Antibody mutations against a Micromonosporaceae Ig-like domain

The target is an Ig-like domain-containing protein from Micromonosporaceae, possibly just one domain of it.

Target sequence: MRTTVKVLAASALATLGLAAAVGTPALASAPAPFCESGASQFYCDASSTGTTTWSITWYSGSVGTFTTAGSTLFAACPASNIGRPVRASYSYFDGSVTQYSGTTQFICRSGPWL

Starting antibody Fv, numbered sequentially along each chain: VH: QVQLQESGPGLVKPSETLSLTCTVSGFSVSNGIWHWVRQAPGKGLEWLGVIFYPRYTDYNTPFTSRLTISVDTSKNQFSLKLSSVTAADTAVYYCARYYRKYLDHWGQGTLVTVSS VL: EIVLTQSPDFQSVTPKEKVTITCRASQSVNNYLHWYQQKPDQSPKLLIKHANELMSGIPSRFSGSGSGTDFTLTINSLEAEDAATYYCQQGNTYPFTFGQGTKLEIK

Predicted starting complex, target first:
Amino acid sequence: MRTTVKVLAASALATLGLAAAVGTPALASAPAPFCESGASQFYCDASSTGTTTWSITWYSGSVGTFTTAGSTLFAACPASNIGRPVRASYSYFDGSVTQYSGTTQFICRSGPWL
Amino acid sequence: QVQLQESGPGLVKPSETLSLTCTVSGFSVSNGIWHWVRQAPGKGLEWLGVIFYPRYTDYNTPFTSRLTISVDTSKNQFSLKLSSVTAADTAVYYCARYYRKYLDHWGQGTLVTVSS
Amino acid sequence: EIVLTQSPDFQSVTPKEKVTITCRASQSVNNYLHWYQQKPDQSPKLLIKHANELMSGIPSRFSGSGSGTDFTLTINSLEAEDAATYYCQQGNTYPFTFGQGTKLEIK
């Protein structure tokens, strides 16, 4: 199944998620995602099983939340983030507890994938 | 378990177009990043190109004018077309799945001979 | 384009001996250097990813080391089934490139 999710940068409700997401990193229980970017898009791969919830922190500081049916997120980089850092983390329910990842930082790229 | 299988004509005439299809099973083609690699008889491996869903492609420099890689999600396949072939394009062609900077699954390979 | 140079091109080796194959990149590939084994008439098989991470199902006599530009594949106590051609591949920068290959034969 294709697990591409669009960025929710237009959602005003995403700003509250920033505070909640910041409270998680001290207890990371899953590896940080593997991420790369090109063609004004990015790709992240989680070490997760099942439904994966992504927290994407843009250069502006705003936070987008995304849900994918599996471990892969393909999404667009906003024009304002091209050439700028973006941070990604994820969580997933493993059948017993919710696992929270560390964070990966990468550059949103408009050119070739890296 | 992910499996890849190349298919297409084994013989192509010079100046014509080489066309191959890779059928993917055990994994959705729309969730992957897909590569083509070839190997001329007795020679090393040569990377041809990649496709990122939905349609971003990157081709090795010698092939930029002749190579097209595309995806058909309804058939769970991706394909290679190489136009204007010569004897130098005779090779075993492999399709492969990308994962975290490496190619973790390869097809069995299919020999394509370019002969007048 | 990142050129990968393997050494040696060919080696004939006695069973049970240690084999070392090197791969040198023309510029840094970080740890995105991978090793494949190819037996005659077969597709390449991934042995080691990310310089030193052994793939599941690969015998522990295989190991990898290095980072940046200099990488090594080591086979401790070579077995007859290890006769094959070995390739390094970098995935740091497109286009992906392969080394020219190292053919191992058993004496």
């Amino acid at each position: 199944m294709r697990t591409t999710v669009k960025v929710l940068a237009a959602s005003a409700l995403a700003t509250l998620g920033l505070a909640a997401a910041v409270g998680t990193p001290a207890l990371a229980s899953a590896p940080a995602p593997f991420c790369e970017s090109g063609a004004s898009q990015f790709y992240c791969d989680a070490s997760s099983t099942g439904t994966t919830t992504w927290s994407i922190t843009w250069y502006s500081g705003s936070v987008g939340t995304f849900t994918t049916a599996g471990s892969t997120l393909f999404a667009a980089c906003p024009a304002s983030n091209i050439g700028r850092p973006v941070r990604a983390s994820y969580s997933y329910f493993d059948g017993s507890v919710t696992q929270y990842s560390g964070t990966t930082q990468f550059i949103c790229r408009s050119g070739p994938w890296l | 378990q992910v499996q890849l299988q190349e298919s297409g004509p084994g013989l192509v005439k010079p100046s014509e177009t080489l066309s191959l299809t890779c059928t993917v099973s055990g994994f959705s083609v729309s969730n992957g990043i897909w590569h083509w690699v070839r190997q001329a008889p007795g020679k090393g491996l040569e990377w041809l190109g990649v496709i990122f869903y939905p349609r971003y492609t990157d081709y090795n420099t010698p092939f930029t004018s002749r190579l097209t890689i595309s995806v058909d999600t309804s058939k769970n396949q991706f394909s290679l077309k190489l136009s204007s072939v010569t004897a130098a394009d005779t090779a075993v062609y492999y399709c492969a799945r990308y994962y975290r900077k490496y190619l973790d699954h390869w097809g069995q390979g299919t020999l394509v001979t370019v002969s007048s | 384009e990142i050129v990968l140079t393997q050494s040696p091109d060919f080696q004939s080796v006695t069973p049970k001996e240690k084999v070392t194959i090197t791969c040198r990149a023309s510029q840094s590939v970080n740890n995105y250097l991978h090793w494949y084994q190819q037996k005659p008439d077969q597709s390449p098989k991934l042995l080691i990813k990310h310089a030193n991470e052994l793939m599941s199902g690969i015998p522990s006599r295989f190991s990898g080391s290095g980072s940046g530009t200099d990488f090594t594949l080591t086979i401790n106590s070579l077995e007859a089934e290890d006769a094959a051609t070995y390739y390094c591949q970098q995935g740091n920068t497109y286009p992906f490139t392969f080394g020219q290959g190292t053919k191992l034969e058993i004496k």

All structures and binding outcomes here are computer predictions, not measurements.

Problem: What happens with heavy-chain Tyr53→Pro, in CDR-H2?

Solution: The variant ranks better than the starting antibody and becomes the current lead. Tyrosine only grazes target Gln41 and Phe74, whereas proline rests against Phe74. Its compact ring may suit that aromatic surface while also restraining the loop.

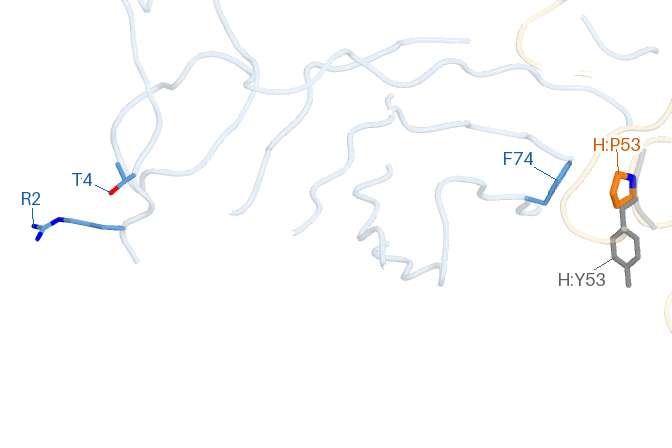
Heavy-chain Tyr53→Pro, with the old side chain gray, the new one orange, and target Arg2, Thr4 and Phe74 blue. These views use one predicted model apiece and draw its polar contacts as dashes; the text goes by what most predictions agree on, which may be fewer bonds.

Problem: How does heavy-chain Tyr98→Glu, in CDR-H3, fare?

Solution: It scores far below the current lead. Tyrosine lies against target Glu36 and hydrogen-bonds to it, while glutamate merely brushes target Tyr43. Heavy-chain Pro53 also loses its packing with target Phe74. Replacing a hydrogen-bond donor with a negative charge probably suits this acidic spot poorly.

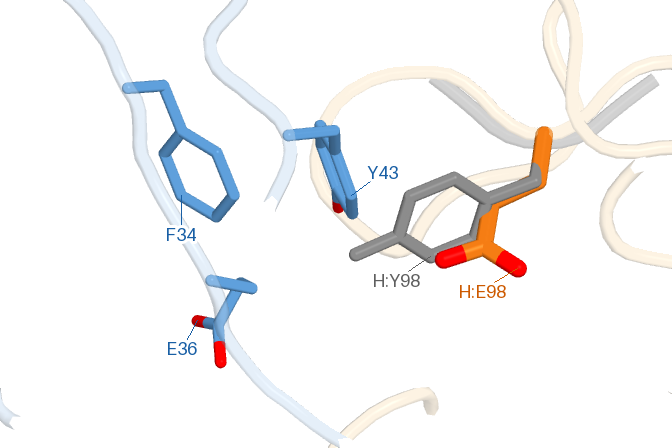
Heavy-chain Tyr98→Glu with target Phe34, Glu36 and Tyr43.

Problem: What does light-chain Tyr32→Ile do in CDR-L1?

Solution: It is predicted to be tolerated, ranking about the same, and is not kept. Tyrosine sits against target Phe34, while isoleucine finds no lasting partner, so this aromatic contact appears dispensable.

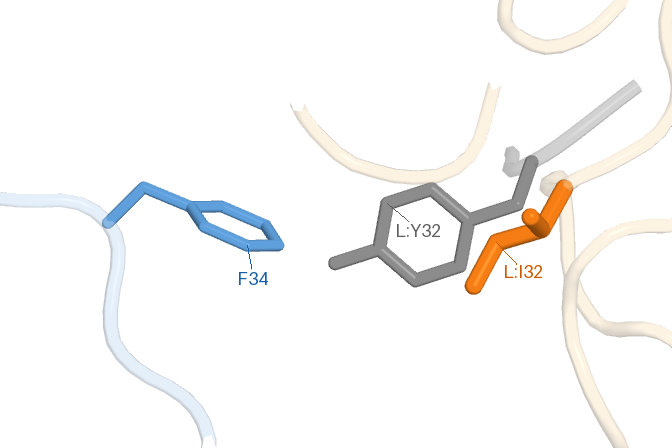
Light-chain Tyr32→Ile with target Phe34.

Problem: What if heavy-chain Tyr56→Gly in CDR-H2 is paired with heavy-chain Tyr99→Trp in CDR-H3?

Solution: Predicted binding is far weaker. Glycine gives up the tyrosine's packing against target Ala39 and Trp113. The new tryptophan still meets target Asp45 but lacks the old hydrogen bond. Either loss could matter, and added contact between light-chain Tyr94 and target Trp113 does not compensate.

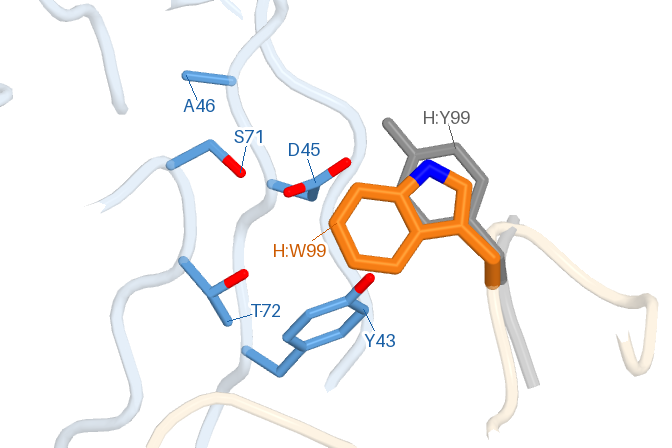
Heavy-chain Tyr99→Trp with target Tyr43, Asp45, Ala46, Ser71 and Thr72.

Problem: How does light-chain Tyr94→Ile, in CDR-L3, compare?

Solution: It ranks worse. A glancing touch on target Trp113 gives way to packing against target Leu114. Elsewhere, heavy-chain Tyr98 gains contact with target Tyr43, and light-chain Tyr32 leaves target Phe34. These exchanges do not clearly explain the decline.

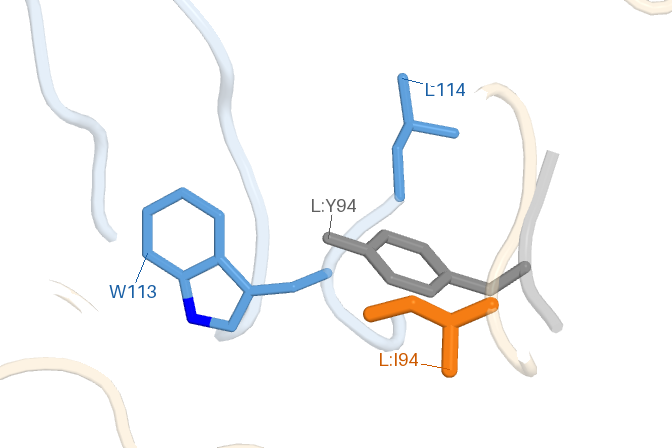
Light-chain Tyr94→Ile with target Trp113 and Leu114.

Problem: What follows from light-chain Asn92→Asp, also in CDR-L3?

Solution: The variant scores about level with the current lead, which stays in place. The antibody shifts on the target, but neither residue makes a sustained contact, which may be why the added charge matters little.

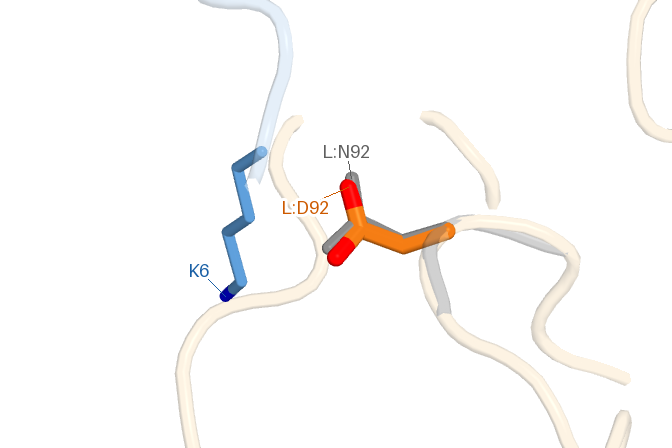
Light-chain Asn92→Asp with target Lys6, the old binder overlaid on the new pose.

Problem: How do heavy-chain Asn31→Trp in CDR-H1 and heavy-chain Pro53→Ala fare together?

Solution: The pair is predicted to be highly damaging. Asparagine skims target Thr72 and Phe74, while tryptophan leans on target Ala69. Alanine hardly reaches Phe74, although heavy-chain Phe52 now meets it and light-chain Tyr94 meets target Trp113. Losing proline plausibly contributes, but the two effects cannot be separated.

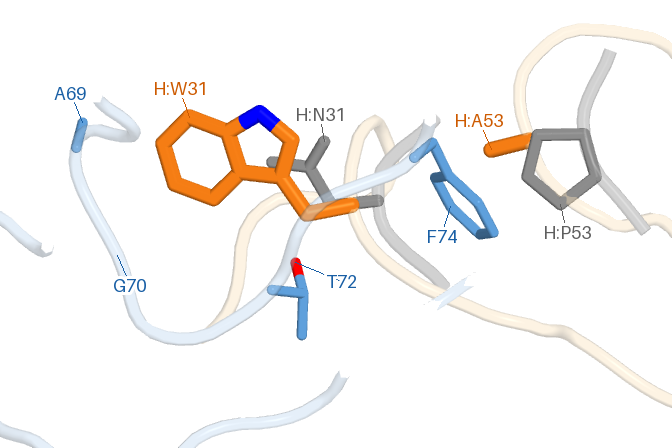
Heavy-chain Asn31→Trp and Pro53→Ala with target Ala69, Gly70, Thr72 and Phe74.

Problem: What about heavy-chain Pro53→Ser?

Solution: This variant is predicted to bind more weakly. Packing against target Phe74 dwindles to a faint touch, and the binding pose moves. Small, polar serine probably supplies neither proline's nonpolar surface nor its backbone restraint.

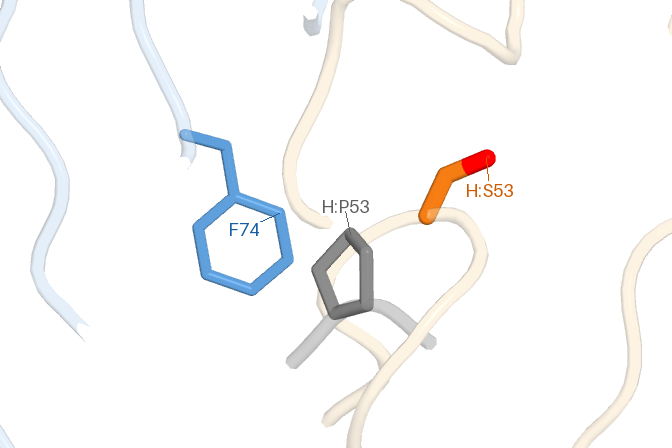
Heavy-chain Pro53→Ser with target Phe74.

Problem: Where does heavy-chain Asn31→Asp rank?

Solution: It ranks about the same and is not carried forward. These similarly shaped residues both just skim target Thr72 and Phe74, suggesting a peripheral position where a negative charge has little effect.

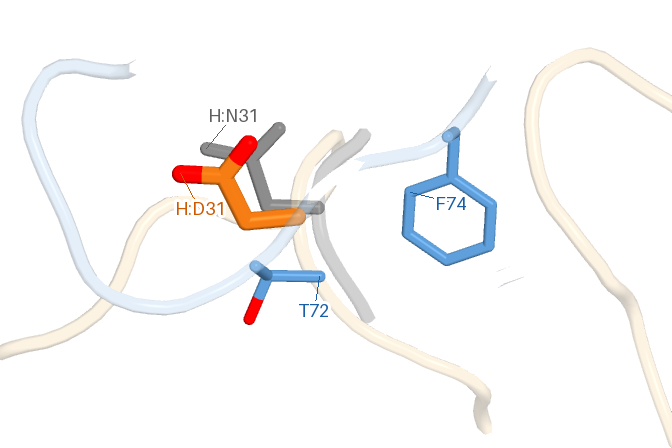
Heavy-chain Asn31→Asp with target Thr72 and Phe74.

Problem: What comes of heavy-chain Gly32→Leu in CDR-H1 with heavy-chain Arg100→Glu in CDR-H3?

Solution: The variant scores below the current lead. Glycine grazes target Phe74, while leucine settles against target Thr72. Arginine forms a salt bridge with target Asp45 and hydrogen-bonds to its backbone and to target Ser47. Glutamate keeps the packing with target Phe34 and Asp45 but loses those bonds and brings like charges together. Among other rearrangements, heavy-chain Tyr99 loses its hydrogen bond to Asp45. Repulsion is a likely cause, though leucine may contribute.

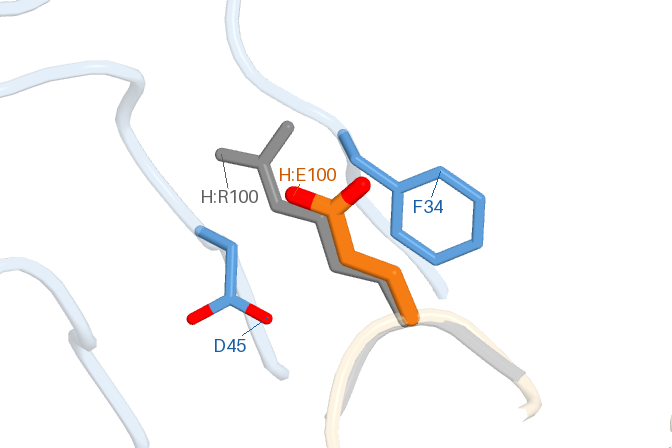
Heavy-chain Arg100→Glu with target Phe34 and Asp45, the old binder overlaid on the new pose.

Problem: What is the effect of heavy-chain Pro53→Asn?

Solution: Predicted binding is weaker. Like proline, asparagine lies against target Phe74, and light-chain Tyr94 gains contact with target Trp113. Reaching Phe74 therefore seems insufficient, and proline's rigidity or nonpolar character may be what counts.

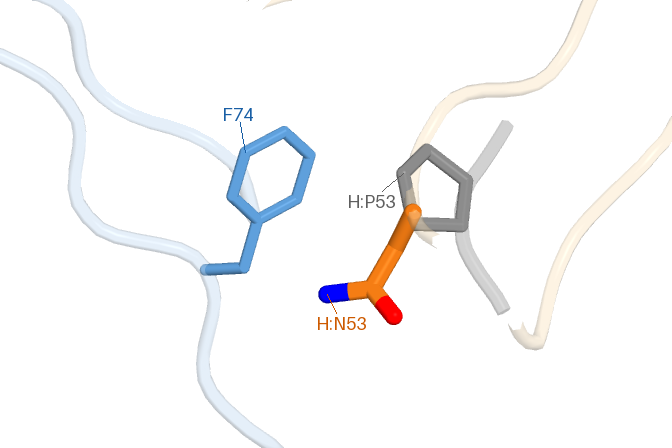
Heavy-chain Pro53→Asn with target Phe74.

Problem: How do heavy-chain Arg100→Phe and Lys101→Arg, both in CDR-H3, perform?

Solution: Together they rank far worse. Phenylalanine spreads over target Phe34, Tyr43, Cys44 and Asp45, but cannot make arginine's salt bridge or side-chain hydrogen bonds. Heavy-chain Arg101 preserves lysine's salt bridge to target Glu36 while trading target Phe34 for Leu114. Contacts also change in other loops, but the missing polar bonds around Asp45 are a plausible cause.

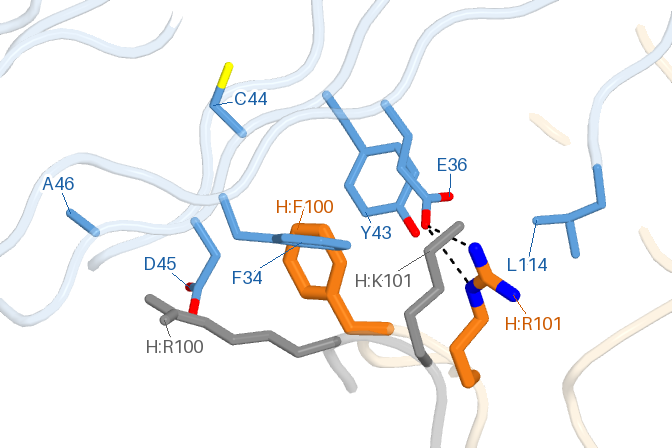
Heavy-chain Arg100→Phe and Lys101→Arg with target Phe34, Glu36, Tyr43, Asp45 and Leu114.

Problem: What does heavy-chain Ile33→Leu do in CDR-H1?

Solution: It is predicted to bind much more weakly. Isoleucine touches both target Tyr43 and Phe74. Leucine retains only Tyr43, and heavy-chain Pro53 loses its packing with Phe74 too. Since the two side chains are equal in size, their branching probably decides the fit.

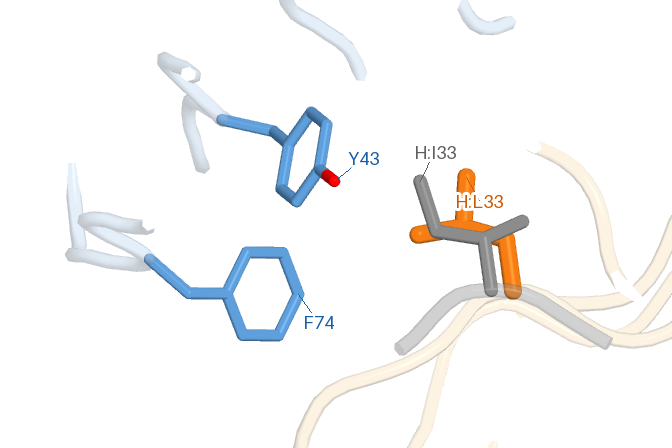
Heavy-chain Ile33→Leu with target Tyr43 and Phe74.

Problem: What happens with heavy-chain Pro53→Tyr and Arg55→Ile, both in CDR-H2?

Solution: The combination is predicted to be damaging. The restored tyrosine has no stable contact to replace proline's with target Phe74, and neither residue at heavy-chain position 55 engages the target. This points toward the loss of proline without isolating it.

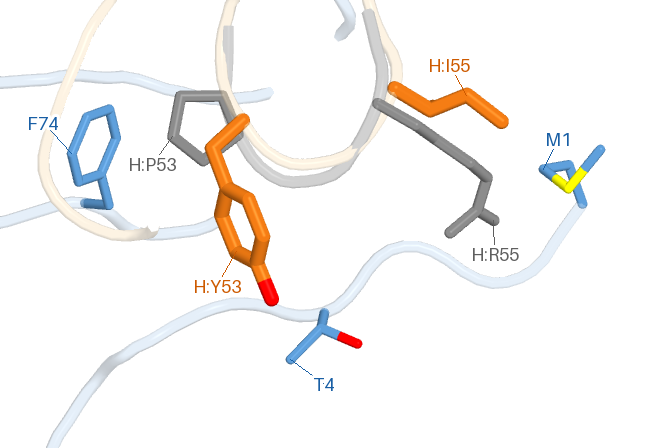
Heavy-chain Pro53→Tyr and Arg55→Ile with target Met1, Thr4 and Phe74.

Problem: How does heavy-chain Tyr99→Arg fare alongside heavy-chain Lys101→Arg?

Solution: The pair is predicted to be advantageous, and both mutations enter the current lead. Heavy-chain Arg99 replaces tyrosine's hydrogen bond to target Asp45 with a salt bridge and hydrogen-bonds to target Ser71. Heavy-chain Arg101 keeps lysine's contacts with target Phe34 and Glu36 and adds Leu114. Heavy-chain Tyr98 moves its packing from target Glu36 to Tyr43, which also gains a hydrogen bond with the backbone of heavy-chain Arg100. Extra positive charge likely complements this acidic patch, though neither mutation can be credited alone.

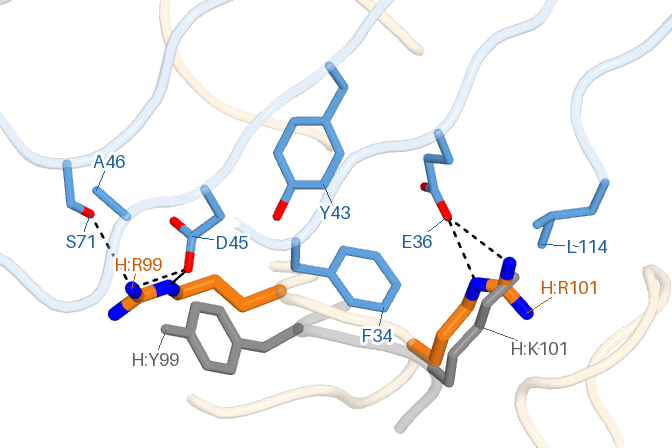
Heavy-chain Tyr99→Arg and Lys101→Arg with target Phe34, Glu36, Asp45, Ser71 and Leu114.

Problem: Where does heavy-chain Phe52→Tyr, in CDR-H2, rank?

Solution: It scores above the current lead and is kept. Both rings rest against target Trp113, and no hydrogen bond to the target appears for the added hydroxyl, so the contacts leave the gain unexplained.

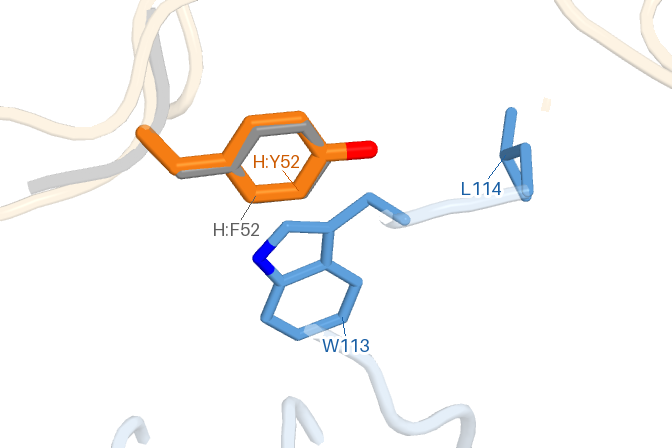
Heavy-chain Phe52→Tyr with target Trp113 and Leu114.

The best design overall carries heavy-chain Phe52→Tyr, Tyr53→Pro, Tyr99→Arg and Lys101→Arg. It ranks far better than the start, and its interface is modelled with confidence.

Final sequence: VH: QVQLQESGPGLVKPSETLSLTCTVSGFSVSNGIWHWVRQAPGKGLEWLGVIYPPRYTDYNTPFTSRLTISVDTSKNQFSLKLSSVTAADTAVYYCARYRRRYLDHWGQGTLVTVSS VL: EIVLTQSPDFQSVTPKEKVTITCRASQSVNNYLHWYQQKPDQSPKLLIKHANELMSGIPSRFSGSGSGTDFTLTINSLEAEDAATYYCQQGNTYPFTFGQGTKLEIK

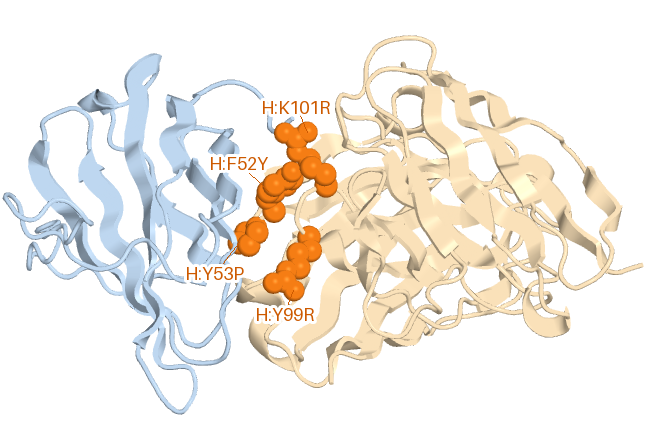
The final complex, with the target pale blue, the antibody pale orange and the mutated side chains as orange spheres.

Against this target, the predictions favor a positively charged CDR-H3 rich in hydrogen-bond donors. Heavy-chain Arg99 and Arg100 pair with target Asp45, while heavy-chain Tyr98 and Arg101 bond to target Glu36. They also favor precisely shaped nonpolar residues, heavy-chain Ile33 and Pro53, at target Phe74, and aromatic ones, heavy-chain Tyr52 and Tyr56 and light-chain Tyr94, around target Trp113.

Light-chain positions 32 and 92 look more forgiving. The predictions argue against acidic residues facing target Glu36 or Asp45, and against replacing heavy-chain Ile33 or Pro53, even with something of similar size. The paired mutations also caution against removing the heavy-chain Tyr56 ring or trading the polar bonds of CDR-H3 for aromatic bulk.